# Designing a minibinder against a winged helix-turn-helix regulator

The target is a winged helix-turn-helix transcriptional regulator from Bacillota, possibly a single domain of it. The binder has 93 residues.

Target sequence: MELTKLLKAMSDETRFKILTLLLEHNYCVRGLAKKLDLSEAAVSQHLKILKEAELIVGEKKGYFMHYDVKRDKLHQISSQIEELALIERKTCKPENANCKTSEKTRCHNQKDSSNGYKEGCRHNHGSRHRYKA

Starting binder: GPVFSPEIDALMKQLYDVYFQLQMLILEEDPANSPRIAELFARMYEILEEYYAQYLAEKEQAETPEQEAAVAEEKDIYQFTLEQMRELMRMVQ

Predicted structure:
């Protein structure tokens, strides 16, 4: 599943709350509706979106519609966001035949340094540690 | 899925309704709810006993593949419901 599809499904305030609640307890649809002060129909529509994105799996057990959150999908999202954060700034070199004049000017004028030291220089990602999600 | 007998269907509805009440009361985290929570657990287990007895009767009489599928699903629902009850019990303890 593409990251943007996963993010679209979980970025809604209500759907993010549903994921949190389902991770904490095994709520049925009626329980979610009461907790969120929404109709069961509204909750069911949100659950359908989460299920279509494969963020949750659902199965019917008698009158229970039981849903589990796909924790591996949450870990996948976390990893893909980390990769996005680690994309390095491209530099335009004179040898690069695809580099346009405006891009050469932008490359030379951009300063993207972690230490206040300067442009075009090698970027050190030293000790910036992140924390827990 | 399978078509269930009216008896099993009624018991399934009762299980769902009582479970919902239990879950909401437990999650309120109000000590005043303790006697009601205990009553609802007792009621839930009474319904589960009736359910299991009905399931056994239907299992003994099942002859068609359709009846056998229904009985298999009835057992699966029983096991699922017990598991959910155990989870709620852990939250109270």
């Amino acid at each position: 599943m593409e990251l943007t599809k996963l993010l679209k499904a979980m970025s809604d305030e209500t759907r993010f709350k549903i994921l949190t609640l389902l991770l904490e307890h095994n709520y049925c649809v009626r329980g979610l509706a009461k907790k969120l002060d929404l109709s069961e129909a509204a909750v069911s529509q949100h659950l359908k979106i989460l299920k279509e994105a494969e963020l949750i799996v659902g199965e019917k057990k008698g009158y229970f519609m039981h849903y589990d959150v796909k924790r591996d999908k949450l870990h996948q999202i976390s990893s893909q966001i980390e990769e996005l954060a680690l994309i390095e700034r491209k530099t335009c070199k004179p040898e690069n035949a695809n580099c346009k004049t405006s891009e050469k000017t932008r490359c030379h004028n951009q300063k993207d340094s972690s230490n206040g030291y300067k442009e075009g220089c090698r970027h050190n990602h030293g000790s910036r540690h992140r924390y827990k999600a | 899925g399978p078509v269930f007998s009216p008896e099993i269907d009624a018991l399934m509805k009762q299980l769902y309704d009582v479970y919902f009440q239990l879950q909401m009361l437990i999650l309120e985290e109000d000590p005043a709810n303790s006697p009601r929570i205990a009553e609802l657990f007792a009621r839930m287990y009474e319904i589960l006993e009736e359910y299991y007895a009905q399931y056994l009767a239907e299992k003994e009489q099942a002859e068609t593949p359709e009846q056998e599928a229904a009985v298999a699903e009835e057992k699966d629902i029983y096991q699922f419901t017990l598991e959910q009850m155990r989870e709620l019990m852990r939250m109270v303890q």

All structures and changes in binding described here are computed, not measured.

The starting design sits on the target through helices 1 and 3. Along helix 1, Asp9, Met12 and Lys13 meet target Tyr63, while Tyr16 and Tyr19 lie against target Phe64. Binder Asp17 pairs with target Arg30, and Phe20 and Met24 cover the target helix around Gly31 and Lys34. Binder Gln23 and Leu27 reach the target loop from His25 to Tyr27. From helix 3, Asp76, Ile77 and Phe80 gather around target Lys61, and Gln84 hydrogen-bonds to target Asn26.

Design 1. Given F20E, the model expects improved binding. In helix 1, Phe20 rests against target Arg30, Gly31 and Lys34. Glutamate keeps only Arg30 but forms a salt bridge with it, replacing the one from binder Asp17, while binder Leu27 extends to Gly31 and Lys34. A negative charge appears to suit this arginine better than an aromatic ring. This design becomes the current lead.

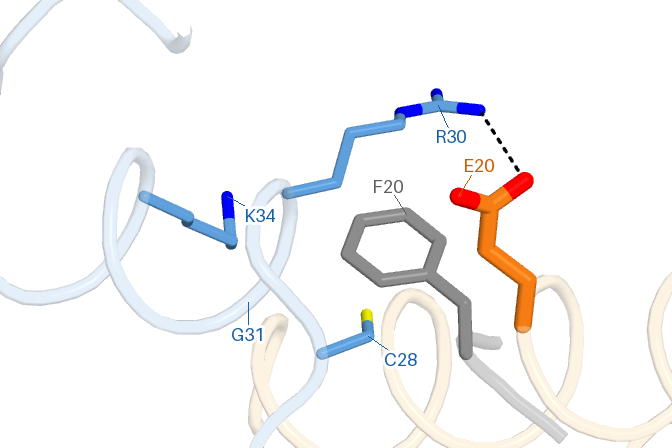
F20E beside target Arg30, Gly31 and Lys34, with the old side chain gray, the new one orange and target residues blue. The close-ups each come from a single predicted structure, whose polar contacts are dashed; the discussion ignores those that don't recur across predictions.

Design 2. With E20F, L27E and T81N together, the predicted interaction is undermined. Position 20 gives up its salt bridge to target Arg30. Glu27, also in helix 1, keeps target Tyr27 and pairs with Lys35, but leaves Gly31 and Lys34. In helix 3, Asn81 loses the threonine's contact with target Phe64. The blame cannot be divided, and none of these mutations is kept.

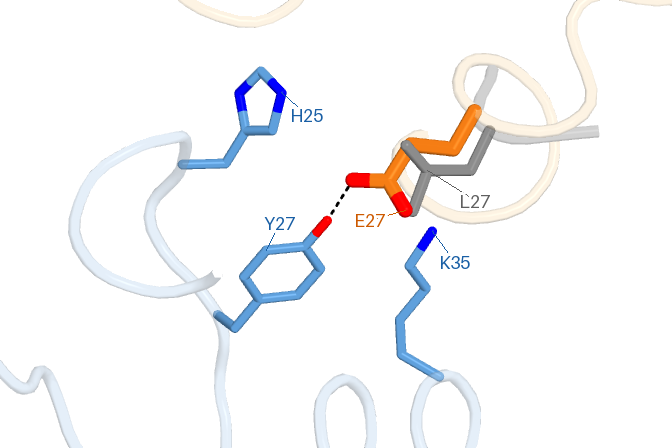
L27E near target His25, Tyr27 and Lys35, with the old binder superimposed on the new pose.

Design 3. L27E alone is a large predicted setback. Leucine spans target Tyr27, Gly31, Lys34 and Lys35, whereas glutamate holds only Tyr27, adding a hydrogen bond to it. Binder Gln23 also loses its bond to the target's Cys28 backbone. Lysine side chains have long nonpolar stems, so this patch probably calls for hydrophobic packing despite its charge.

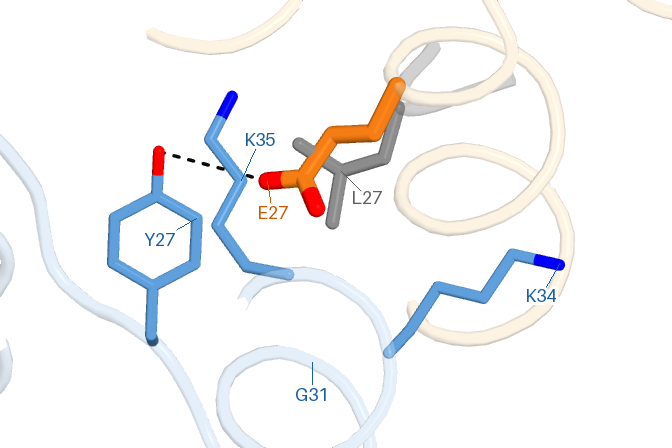
L27E among target Tyr27, Gly31, Lys34 and Lys35.

Design 4. Introducing E87D is predicted to raise binding. Glu87, in helix 3, hydrogen-bonds to the backbone of target Asn26. Aspartate retains that bond and also packs against and hydrogen-bonds to target His25. The shorter side chain seems to place the same carboxylate more snugly against the loop. The current lead now carries F20E and E87D.

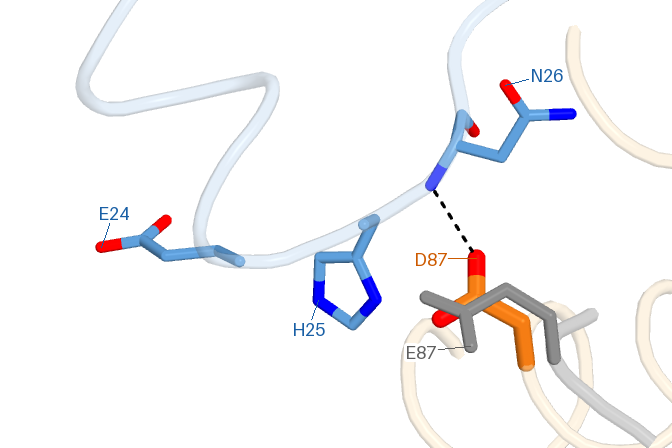
E87D beside target Glu24, His25 and Asn26.

Design 5. The binder is altered by E28T, F80R and R90L, and its modelled grip loosens greatly. Phe80, in helix 3, lies against target Lys61, Phe64 and His66; arginine keeps only His66 and pairs with target Glu59. Position 28 skims target Lys34 before and after, and position 90 loses a faint contact with target Glu24 and His25. Lost aromatic packing is a plausible cause, though it is not tested alone.

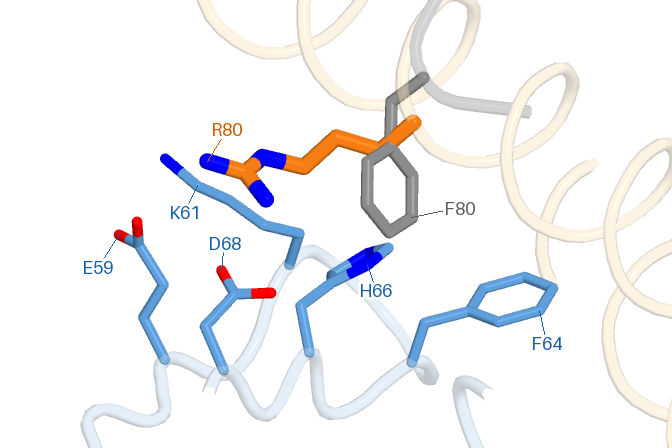
F80R among target Glu59, Lys61, Phe64 and His66.

Design 6. With Q23K, predicted binding deteriorates sharply from the current lead. Gln23, in helix 1, lies against target Tyr27 and hydrogen-bonds to the backbone at Asn26 and Cys28. An amide can both donate and accept hydrogen bonds, while lysine can only donate, which may explain the loss. The model cannot place this variant reliably, so its contacts are unknown.

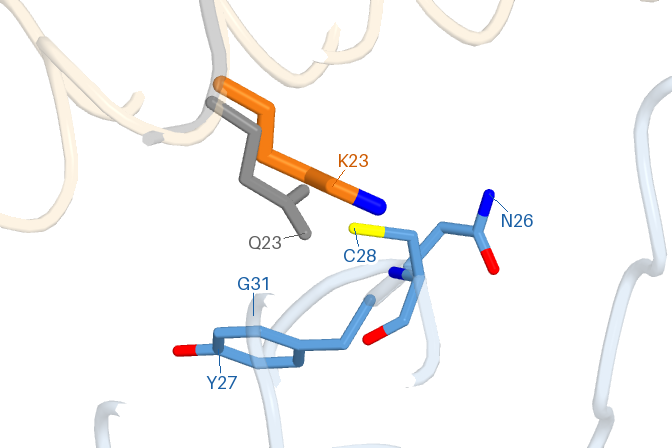
Q23K near target Asn26, Tyr27 and Cys28, with the variant superimposed on the earlier design's pose.

Design 7. Given E28D, the model expects essentially unaltered binding. Glu28, in helix 1, only grazes target Lys34. Aspartate makes a salt bridge with it, while binder Tyr19 loses a hydrogen bond to target Asn26. These changes may cancel, or an ion pair at the rim may be worth little. The current lead stays.

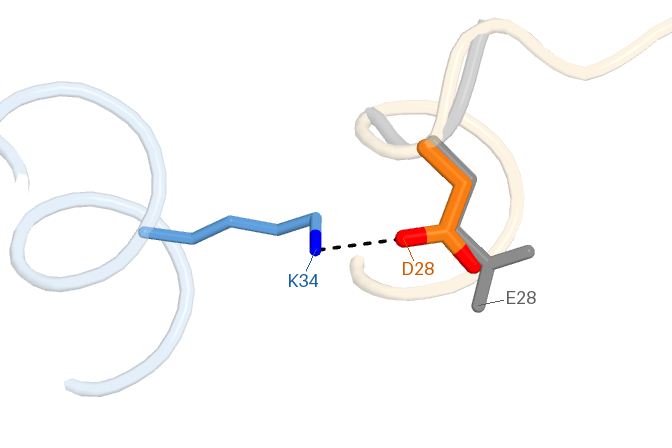
E28D beside target Lys34.

Design 8. E20S undermines the computed interaction. Serine still hydrogen-bonds to target Arg30, but the salt bridge is gone. Since phenylalanine also fares worse than glutamate here, the charge itself probably matters.

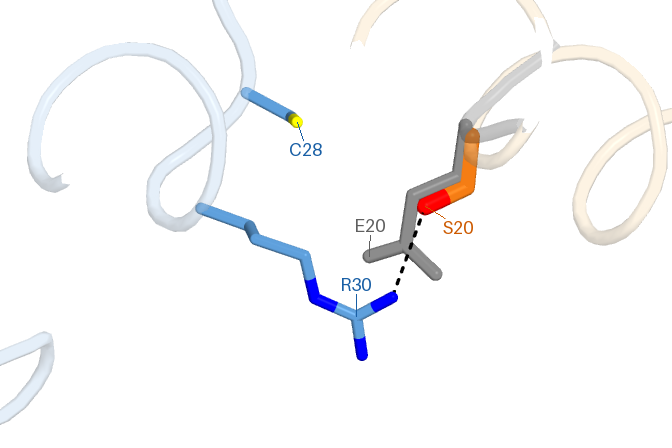
E20S beside target Cys28 and Arg30.

Design 9. K13I is predicted to be a neutral change. Lysine and isoleucine both rest against target Tyr63 from helix 1. The ring presumably needs only a hydrocarbon surface, which either supplies. Lys13 is retained.

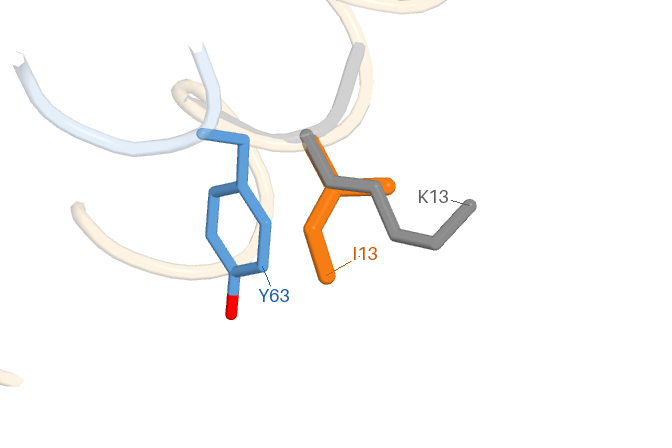
K13I against target Tyr63.

Design 10. Introducing E28V is expected to leave binding intact. Valine, like glutamate, merely brushes target Lys34. With both acidic and nonpolar side chains tolerated, position 28 appears to contribute little, and the current lead is unchanged.

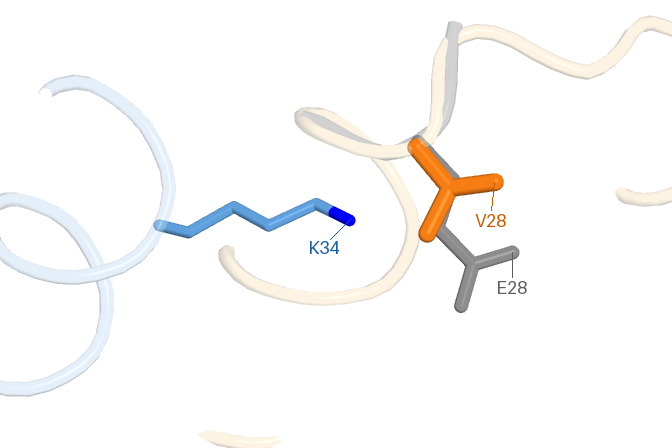
E28V beside target Lys34.

Design 11. The binder is altered by M91I, and its predicted grip loosens. Met91, in helix 3, reaches target His25 and Tyr27, but isoleucine reaches only His25. Binder Tyr19 also loses a bond to target Asn26. The long, flexible methionine probably spans a gap that a shorter, branched side chain cannot.

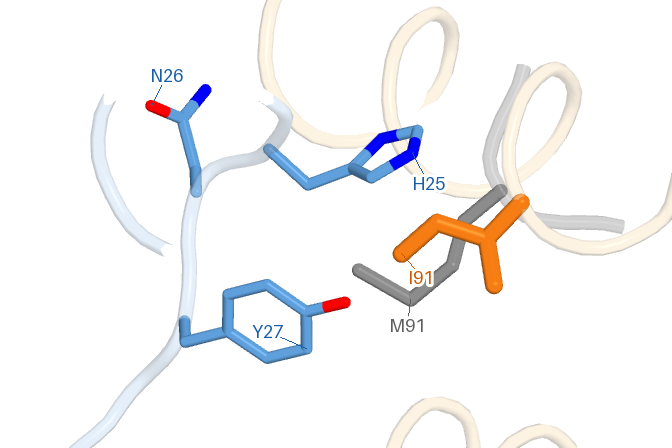
M91I near target His25, Asn26 and Tyr27.

Design 12. With Q23N, modelled binding deteriorates steeply. Asparagine keeps the bond to the target's Asn26 backbone and gains one to His25, but loses Tyr27 and the Cys28 backbone. Binder Leu27 leaves target Lys34 and Lys35, and new salt bridges to those lysines from binder Glu28 and Glu29 do not compensate. Position 23 seems to need glutamine's length as well as its amide.

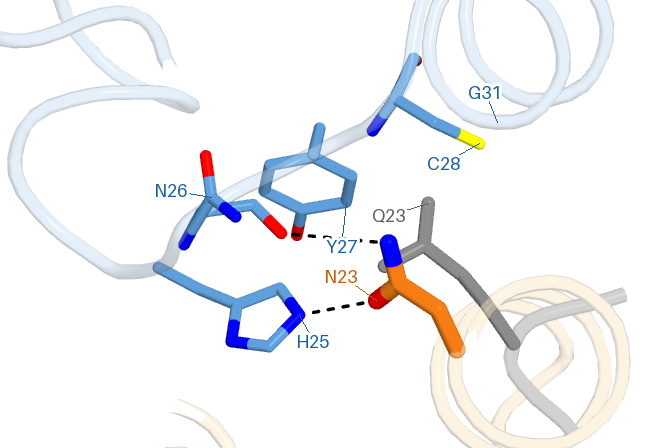
Q23N among target His25, Asn26, Tyr27 and Cys28.

Design 13. Given Y19W, T81S and R86L, the model expects improved binding. Tyr19, in helix 1, hydrogen-bonds to target Asn26 and rests on Phe64. Tryptophan trades those bonds for broad packing across Asn26, Tyr27, Cys28 and Phe64. In helix 3, position 81 stays in marginal contact with Phe64, and position 86 has no lasting contact either way. The larger ring is the likeliest contributor, but it is not isolated. All three mutations enter the current lead.

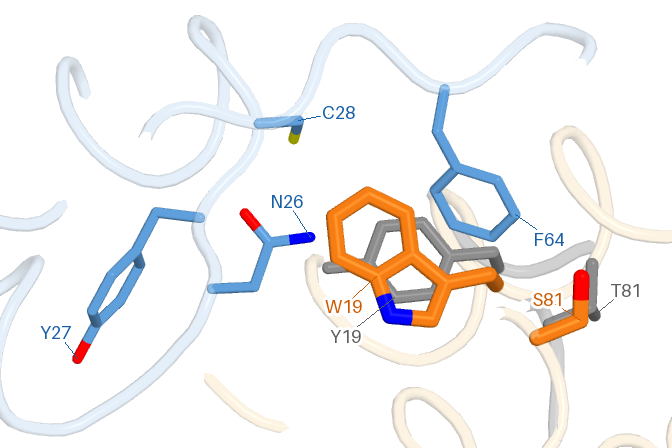
Y19W and T81S near target Asn26, Tyr27, Cys28 and Phe64.

Design 14. Together, M24F, E28H and F80E undermine the predicted interaction. In helix 1, Phe24 keeps target Arg30 and Lys34 but loses Gly31, and His28 gains a hydrogen bond to Lys34. Glu80 keeps target Lys61 and hydrogen-bonds to His66, but leaves Phe64. Binder Glu20 also loses its salt bridge. Several of these changes could be responsible, and the set is dropped.

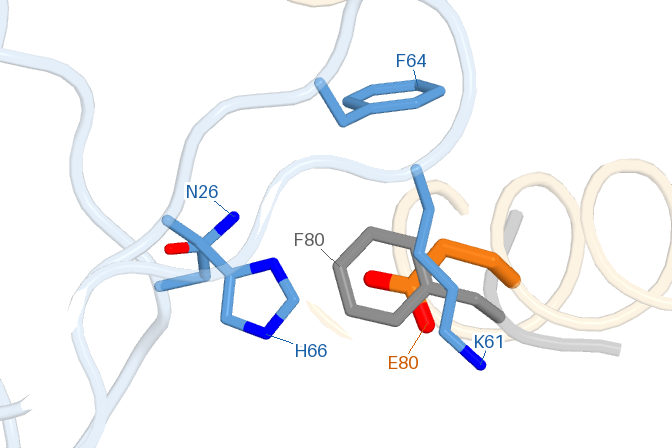
F80E among target Lys61, Phe64 and His66.

Design 15. L27D is a major predicted setback. Aspartate forms a salt bridge with target Lys35 but abandons the leucine's packing, including that against target Tyr27. Binder Met91 loses Tyr27 too. As with glutamate, an acid seems a poor substitute for nonpolar coverage here.

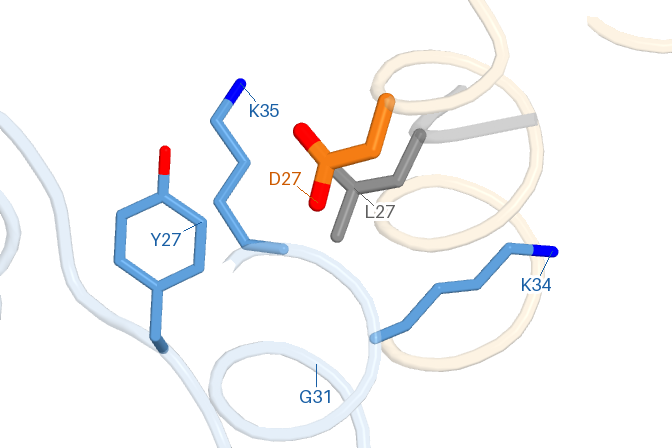
L27D among target Tyr27, Gly31, Lys34 and Lys35.

Design 16. Introducing D87Y is predicted to lower binding. The hydrogen bonds to target His25 and the Asn26 backbone disappear, and tyrosine makes only glancing contact with His25. Its hydroxyl, at the tip of a bulky ring, is probably too far out to replace the carboxylate.

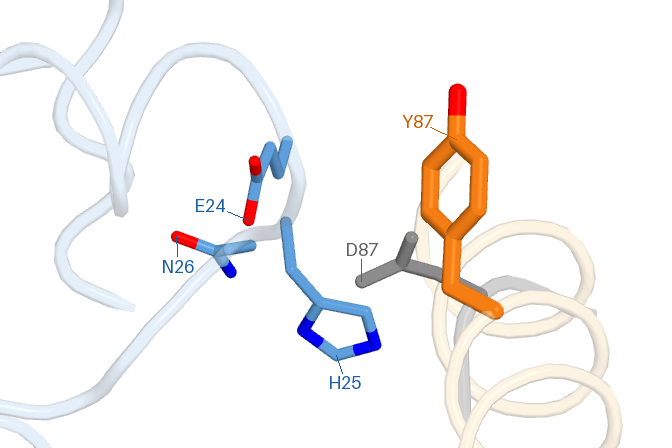
D87Y beside target Glu24, His25 and Asn26.

Design 17. The binder is altered by D87I, and its computed grip loosens. Isoleucine sits against target His25, but its side chain cannot hydrogen-bond, and binder Gln84 loses its bond to target Asn26. Packing alone appears insufficient here, so Asp87 stays.

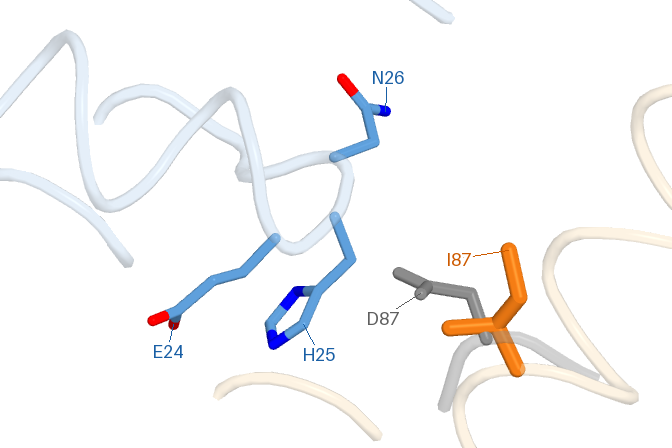
D87I beside target Glu24, His25 and Asn26.

The best design overall is design 13, which carries Y19W, F20E, T81S, R86L and E87D. It is predicted to bind far better than the start, and its interface is modelled with confidence.

Final binder: GPVFSPEIDALMKQLYDVWEQLQMLILEEDPANSPRIAELFARMYEILEEYYAQYLAEKEQAETPEQEAAVAEEKDIYQFSLEQMLDLMRMVQ

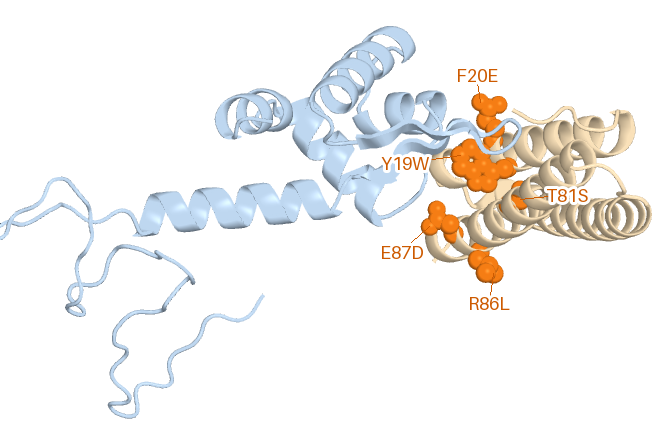
The final complex, with the target pale blue, the binder pale orange and side chains that differ from the start as orange spheres.

The predictions favor a binder that closely fits the target loop from His25 to Cys28. On the binder, that means glutamine at 23 to bond with the loop's backbone, a short acid at 87 for His25 and Asn26, and methionine at 91 to reach Tyr27. They also favor leucine at binder position 27, covering target Tyr27 and the neighboring helix, and glutamate at 20 to pair with target Arg30. Tryptophan at 19 and phenylalanine at 80 appear to suit target Phe64, though the evidence comes only from combined mutations. Binder positions 13 and 28 tolerate the single substitutions tried.

The changes most clearly to avoid are an acid at binder position 27 and lysine or asparagine at 23. Removing the charge at 20 or 87, or shortening the side chain at 91, also lowers predicted binding. New salt bridges to target Lys34 or Lys35 never come with a predicted gain in these designs, so close packing along that helix is the better supported choice.